# Reading a mixed hydrophobic and charged site on a MIP18 family-like protein, mutation by mutation

The difficulty with this site is that it asks for two kinds of chemistry at once. The target here is the MIP18 family-like domain-containing protein from Companilactobacillus (the sequence may be one domain of it). Its helix offers Ile92, Met95, Thr96 and Leu97, a mostly greasy strip, but Lys91 sits beside that strip, and a nearby loop brings the acidic Glu21 and several exposed backbone groups. A binder has to cover the grease without leaving the charges unanswered.

The structures and the effects on binding described below were all computed by a predictive model; none was measured at the bench.

Target sequence: MDDKIMIIKNHLSEVIDPDMELDIINLGLIYDIELNQDICNIKMTMPTRSCQFGESITQNVIKAVEKIDFVSKCNLEMVWTPVWTKERMSKIARMTLGV

The binder is an 81-residue minibinder that meets the target mainly through two helices. In the starting design, helix 1 placed Arg21 at the target's Thr96, and Val25 and Phe29 against Met95. Helix 2 ran from Asp54, paired with Lys91, past Glu57, Tyr58 and Val61 at Ile92, to Tyr65, Arg68 and Arg72 around Glu21.

Starting design: NPDPPMSAEEVLEKIREMAERVREVMKQFAEEFKEIEESKSEDREERRKEVEEDYEEYKKVMAKYAKRMLKRWLRALARGQ

The predicted pose of the binder on its target:
Amino acid sequence: MDDKIMIIKNHLSEVIDPDMELDIINLGLIYDIELNQDICNIKMTMPTRSCQFGESITQNVIKAVEKIDFVSKCNLEMVWTPVWTKERMSKIARMTLGV
Amino acid sequence: NPDPPMSAEEVLEKIREMAERVREVMKQFAEEFKEIEESKSEDREERRKEVEEDYEEYKKVMAKYAKRMLKRWLRALARGQ
Repeated sequence: MDDKIMIIKNHLSEVIDPDMELDIINLGLIYDIELNQDICNIKMTMPTRSCQFGESITQNVIKAVEKIDFVSKCNLEMVWTPVWTKERMSKIARMTLGV
Repeated sequence: NPDPPMSAEEVLEKIREMAERVREVMKQFAEEFKEIEESKSEDREERRKEVEEDYEEYKKVMAKYAKRMLKRWLRALARGQ
């Protein structure tokens, strides 16, 4: 299970937020990854509720996860609690953005 | 916005801004390595490995960025923008 979650995370790291020019894993936008047999359930957020890239990012998340051979379907849920803050970003993301 | 319509000049401006950020980050890595080398702590090699891993990850992130921006720049040129 942990190996499969790591594979899913690696695929998700291909998804870029075009506004911040960083992947969604380093930005801390993925709140939960659950794999139930071959169905992957993802909870994610955006830096703001009015982000203009939300639709494209969510579509890219689904595409990235559904490319994985042990995943038949990706269910994506947008969540807004807890509110995202810059503290959720990785060290690399904070260094890149100067925060 | 899945494909923002950036002009070639707008792409170059973003590249220049990121290049300045990269210079600052490389300075931070250099300072961190120097601090570890000047440290007398017993975990010096372990700390060095951690910083080296961060550095390698940073290079991967920036390589992906450069590839994306080159692609955007070429598309903008093809549009005559």

Each variant below was built on the running best, meaning the strongest predicted design up to that point.

## 1. R72D

The binder's Arg72 sits late in helix 2, and this mutation replaced it with aspartate. The variant was expected to be a weaker binder than the starting design, which stayed the running best. Arg72 had formed a salt bridge with the target's Glu21. With Asp72 the model gave no placement it could trust, so there were no new contacts to read. A likely reason is charge: an acid now faced an acid.

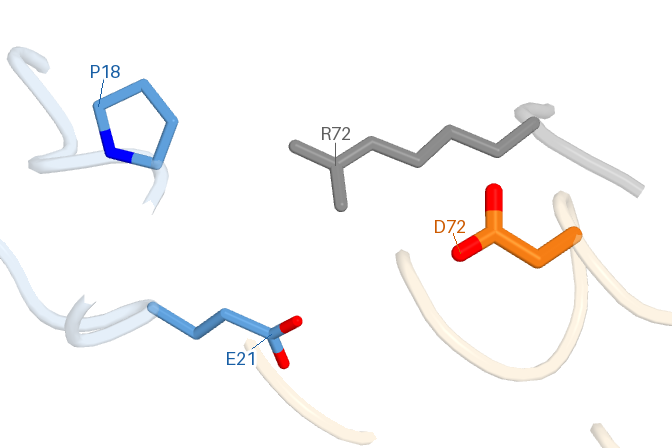
Close-up of R72D, with the old side chain in gray, the new one in orange, and the target's Pro18 and Glu21 in blue. Each close-up shows one of several predicted models, with close polar atoms joined by dashes; the text counts only contacts that most of the models share.

## 2. R72W

At the same helix 2 position, tryptophan took the place of arginine. The prediction was a much weaker binder, and the starting design was kept. Tryptophan is large and aromatic but carries no charge, so the salt bridge to the target's Glu21 could not form, and again no reliable pose emerged. The loss of positive charge probably mattered here, since bulk did not make up for it.

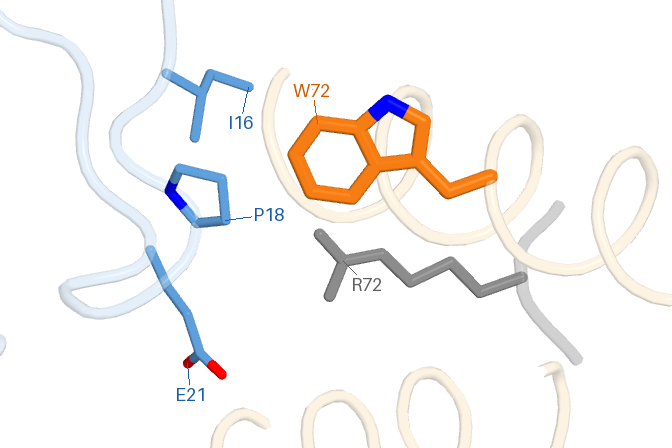
Close-up of R72W, with the target's Ile16, Pro18 and Glu21.

## 3. R21Q

This mutation was on helix 1, where Arg21 had hydrogen-bonded to the backbone of the target's Thr96 and rested against that residue. The glutamine variant was expected to be a stronger binder, and it became the running best. Gln21 hydrogen-bonded to the backbone of Met95 instead and lay against Gly98.

The whole pose shifted as well. The binder's Tyr58 moved from Ile92 to Met95, Met62 reached Thr96, and Tyr65 gained Leu22, while Met18 lost its contact with Thr96. The shorter, uncharged side chain may have let the helices settle differently on the greasy strip, though the contacts cannot separate that from the shift itself.

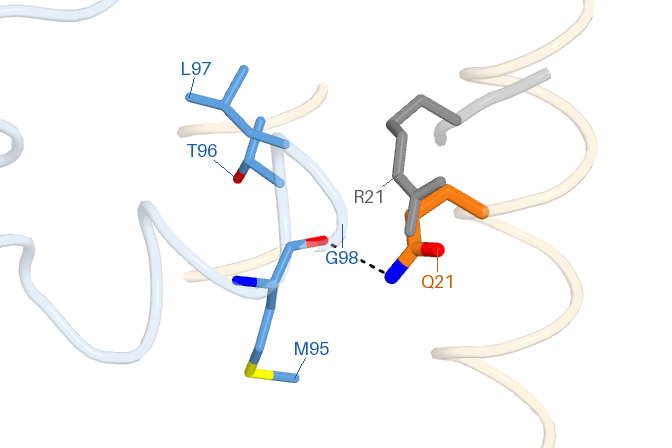
Close-up of R21Q, with the target's Met95, Thr96, Leu97 and Gly98.

## 4. P2H + D54E + E57F

One mutation fell in the N-terminal loop and two in the early part of helix 2. Together they were expected to make a much weaker binder, so the R21Q design remained the running best. Before the change, Pro2 only grazed the target's Gln52, Asp54 held a salt bridge with Lys91, and Glu57 lay against Ile92. Afterward, none of the three new residues had a dependable position. D54E kept the negative charge, so charge loss at that position is not the explanation, but the variant cannot show which mutation did the damage.

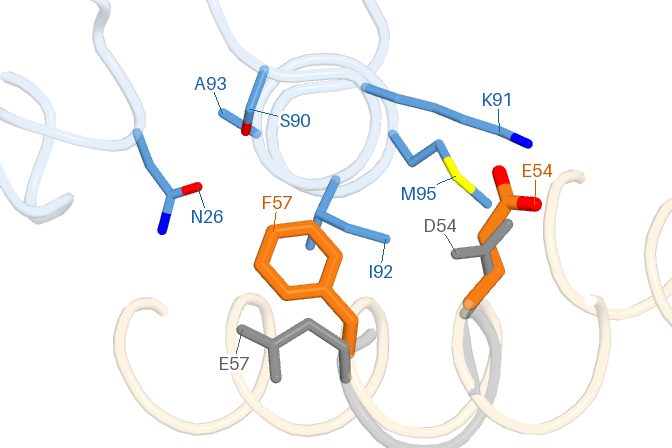
Close-up of E57F and D54E, laid onto the earlier design's pose, with the target's Asn26, Ser90, Lys91, Ile92, Ala93 and Met95.

## 5. R68V

Arg68, on helix 2, was replaced by valine. This variant was expected to be a far weaker binder and was not carried forward. In the running best, Arg68 lay against the target's Ile16 and Glu21 and hydrogen-bonded to the backbone of Glu21. Valine is short, and its side chain cannot hydrogen-bond, which plausibly explains why the model lost its confident placement.

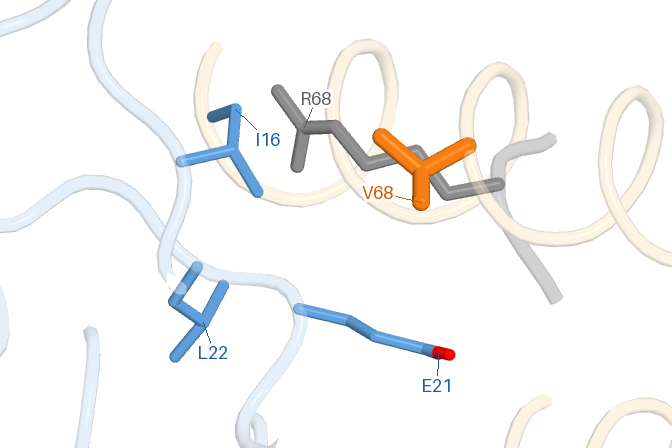
Close-up of R68V, with the target's Ile16, Glu21 and Leu22.

## 6. V61P

Val61 lies mid-helix in helix 2, and here it became proline. The computed result was a much weaker binder, leaving the running best unchanged. Val61 had covered the target's Ile92, and no trustworthy pose survived the swap. Proline disrupts helices, so the likely fault lies in the binder's own backbone more than in the lost contact.

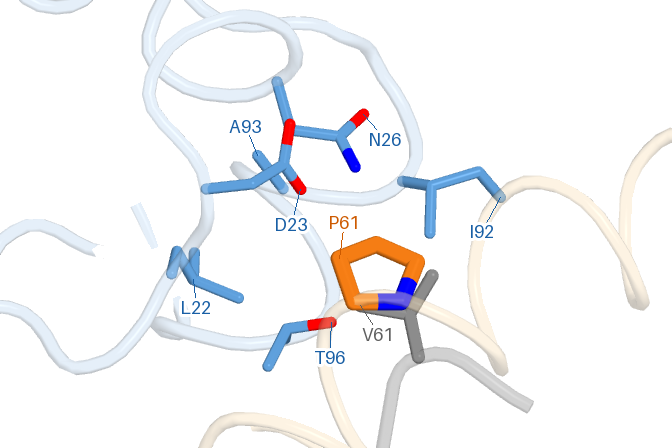
Close-up of V61P, laid onto the earlier design's pose, with the target's Leu22, Asp23, Asn26, Ile92, Ala93 and Thr96.

## 7. P2E

In the N-terminal loop, Pro2 was exchanged for glutamate. The variant was expected to bind about as well as the running best, which was retained. Both residues made only marginal contact with the target's Gln52. A position that touches so little probably has little to lose or gain.

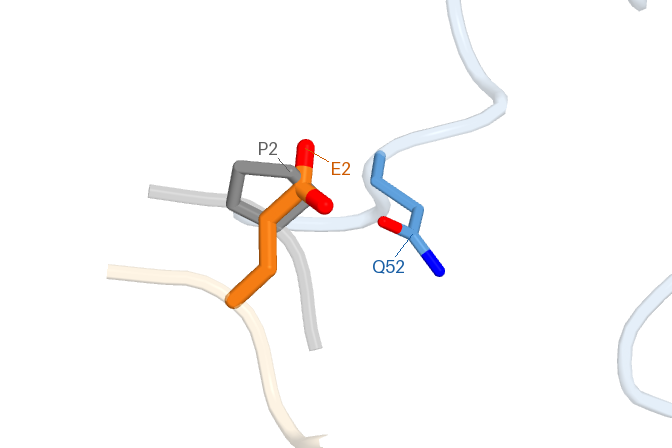
Close-up of P2E, with the target's Gln52.

## 8. R68F

Position 68 came up again, this time with phenylalanine replacing the arginine. A much weaker binder was predicted, and the mutation was dropped. Phenylalanine has the size that valine lacked, yet the confident pose was lost all the same. What the two share is the absence of a charge and of any hydrogen-bonding group in the side chain, which points to polarity as the missing feature beside the target's Glu21.

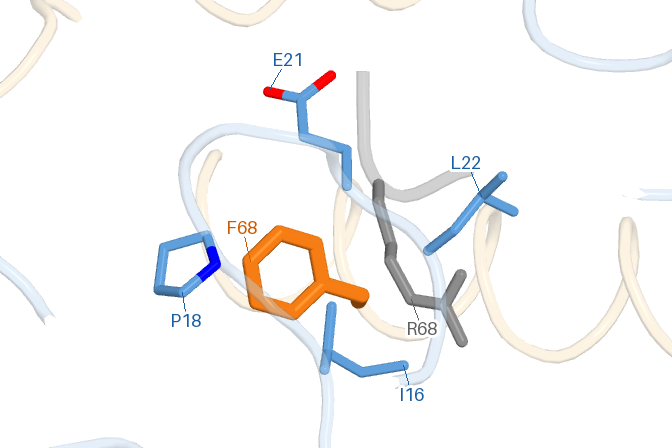
Close-up of R68F, with the target's Ile16, Pro18, Glu21 and Leu22.

## 9. Y65E

Tyr65, one helical turn before Arg68, was changed to glutamate. This was expected to be a far weaker binder, so Tyr65 stayed. The tyrosine had spread across the target's Glu21, Leu22, Thr96 and Leu97. Glutamate gives up the aromatic ring and adds negative charge close to Glu21, and either could account for the lost pose.

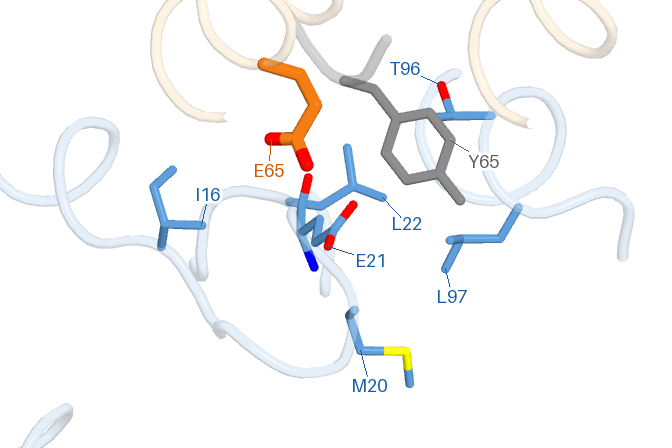
Close-up of Y65E, with the target's Ile16, Met20, Glu21, Leu22, Thr96 and Leu97.

## 10. D54A

At the start of the helix 2 contact surface, Asp54 became alanine. The variant was expected to be a weaker binder, and the running best kept its aspartate. Here there were contacts to compare: the salt bridge with the target's Lys91 disappeared, and Ala54 made only a faint contact with Ile92. Losing the charge pair is the simplest explanation.

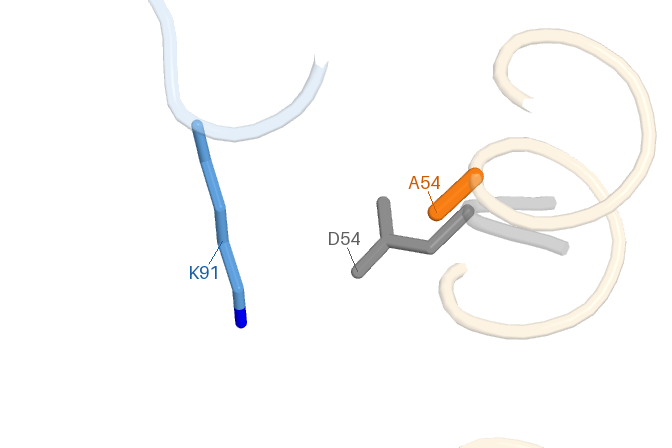
Close-up of D54A, with the target's Lys91.

## 11. D3E + E57F + R72W

This variant joined a loop mutation to two on helix 2. It was expected to be a much weaker binder, and none of the three was kept. In the running best, Asp3 made slight contact with the target's Gln52 and Glu57 lay against Ile92. Arg72 paired with Glu21 and hydrogen-bonded to the backbone of Pro18 and Asp19. R72W had already looked much weaker alone in the starting design, so it may be enough to explain this result, but the shares of D3E and E57F remain unknown.

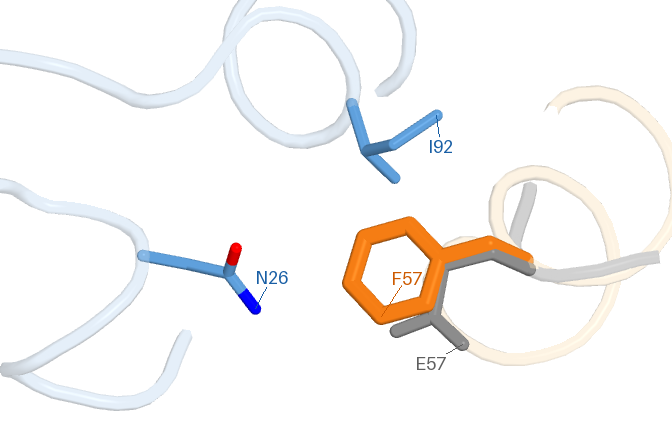
Close-up of E57F, laid onto the earlier design's pose, with the target's Asn26 and Ile92.

## 12. R72E

Here Arg72 alone was swapped for glutamate. The variant was expected to bind far more weakly, and the arginine was retained. Glutamate is longer than the aspartate tried earlier but carries the same negative charge, and it too left the model without a reliable pose. Repulsion from the target's Glu21 is the likely common cause.

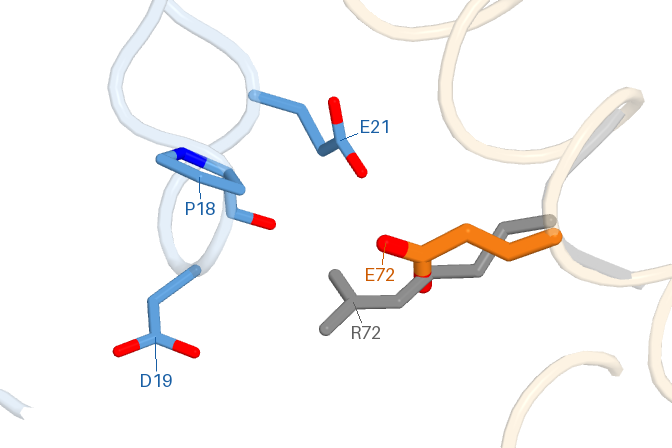
Close-up of R72E, laid onto the earlier design's pose, with the target's Pro18, Asp19 and Glu21.

## 13. P2L + Q21L + Y58K

These mutations touched the N-terminal loop, helix 1 and helix 2. The combination was predicted to be a much weaker binder, and the running best stood. It removed Gln21's hydrogen bond to the backbone of the target's Met95 and put a charged lysine where Tyr58 had rested against Met95. Lysine suits a greasy neighbor poorly, but the mutations came together, so the blame cannot be assigned.

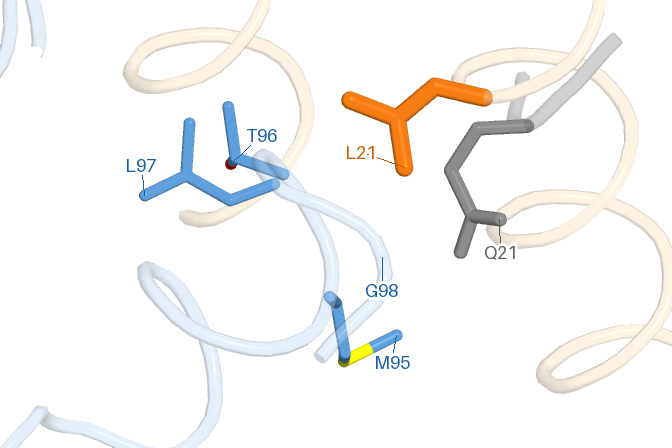
Close-up of Q21L, laid onto the earlier design's pose, with the target's Met95, Thr96, Leu97 and Gly98.

## 14. R68M

Methionine now replaced Arg68 on helix 2. This was expected to be a far weaker binder, and the arginine stayed in place. Methionine is long and flexible, unlike valine or phenylalanine, yet the outcome matched theirs. The inference from those earlier variants still fits: an uncharged side chain that cannot donate a hydrogen bond is a poor substitute near the target's Glu21.

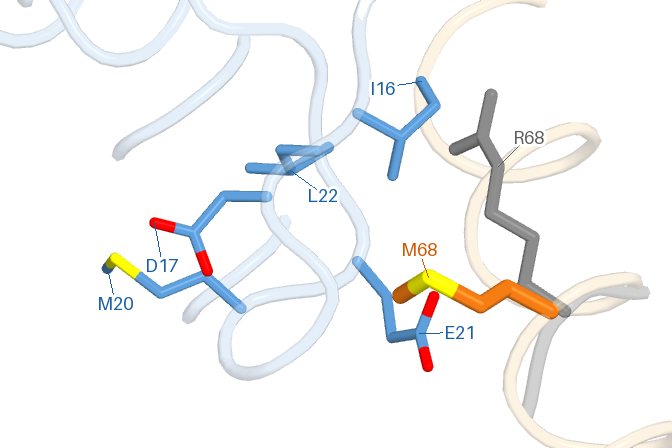
Close-up of R68M, laid onto the earlier design's pose, with the target's Ile16, Asp17, Met20, Glu21 and Leu22.

## 15. D3H

In the N-terminal loop, Asp3 was replaced by histidine. The variant was expected to be a stronger binder and became the running best, now carrying both R21Q and D3H. The contacts do not explain why. Asp3 had only brushed the target's Gln52, and His3 showed no lasting contact with the target at all.

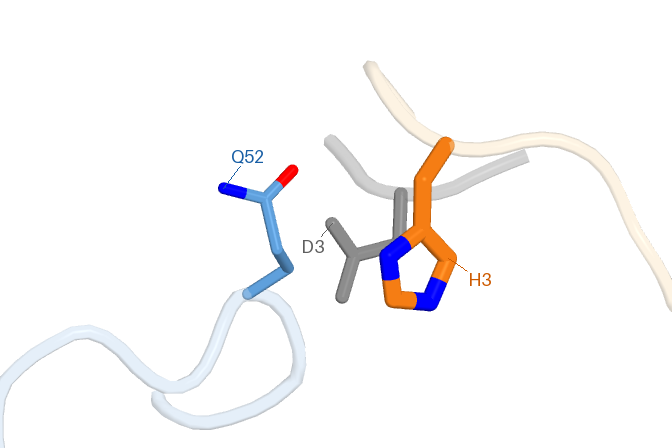
Close-up of D3H, with the target's Gln52.

## 16. Q21L + Y58W + Y65H

One helix 1 mutation was combined with two on helix 2. This variant was expected to be a stronger binder, and all three mutations were carried forward. Leu21 kept the contact with the target's Gly98 but gave up the hydrogen bond to Met95's backbone. Trp58 lay against Ile92, where Tyr58 had been on Met95. His65 kept Glu21 and Thr96 and added a hydrogen bond to Glu21's backbone, while Glu57 lost its closer contact with Ile92.

A larger aromatic on Ile92 and a new polar contact at Glu21 both seem favorable, but the gain belongs to the set. Q21L had also appeared in a much weaker combination, so its effect may depend on its partners.

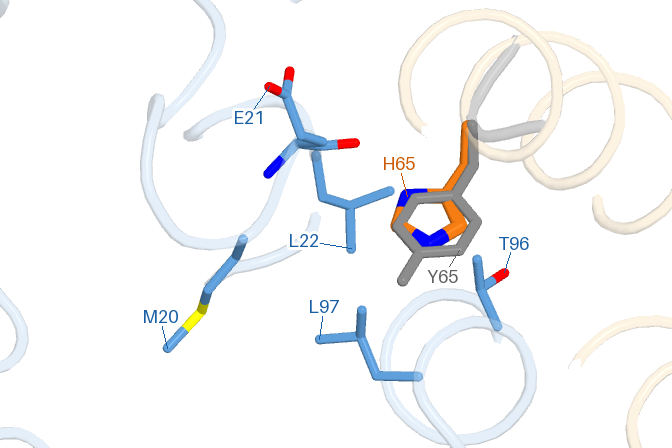
Close-up of Y65H, with the target's Met20, Glu21, Leu22, Thr96 and Leu97.

## 17. E57D

Glu57 on helix 2 was shortened to aspartate. The variant was expected to be neither stronger nor weaker to any meaningful degree, and the running best kept glutamate. Both side chains carry the same charge and made only slight contact with the target's Ile92, which probably explains the match.

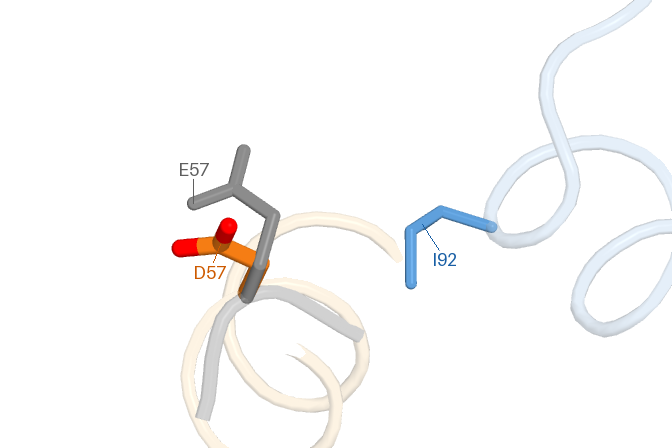
Close-up of E57D, with the target's Ile92.

## The overall best

The strongest predicted design was the one carrying D3H, R21L, Y58W and Y65H relative to the start. It was expected to be a much stronger binder than the starting design, with a confidently modelled interface.

Final design: NPHPPMSAEEVLEKIREMAELVREVMKQFAEEFKEIEESKSEDREERRKEVEEDYEEWKKVMAKHAKRMLKRWLRALARGQ

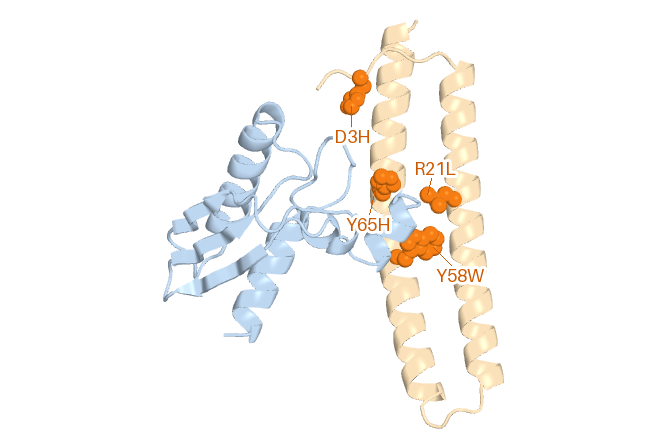
The whole final complex, with the target in pale blue, the binder in pale orange, and the side chains that differ from the start as orange spheres.

## What this target wants from a binder

The predictions favor positive charge around the target's Glu21. Arg72 should stay: aspartate, glutamate and tryptophan were each predicted to weaken binding. Arg68 should stay too, since valine, phenylalanine and methionine all failed there whatever their size or shape. Lysine was not tried at either position.

Between the two helices, the predictions favor side chains that can cover the target's Ile92, Met95 and Thr96. Val25 and Phe29 sat on Met95 throughout and were never varied. Val61 covers Ile92, and proline should be avoided there. Position 58 accepted tyrosine and, within a successful set, tryptophan; lysine appeared only in a failed set. Position 65 worked as tyrosine or, in that same successful set, as histidine, but not as glutamate.

The target's Lys91 calls for an acid. Removing Asp54 cost predicted binding while it held that salt bridge; in the final model, the listed partner is Glu32 on helix 1. Either way, an acidic side chain within reach of Lys91 looks worth keeping.

Position 21 preferred glutamine to arginine, and leucine's value depended on its company. Position 57 tolerated glutamate or aspartate, while phenylalanine there was seen only in failed combinations and remains unresolved. In the loop, position 2 hardly mattered when changed to glutamate, and His3 helped for reasons the contacts do not reveal. The broad advice is to match the charges at both ends, keep the middle greasy, and leave the helices unbroken.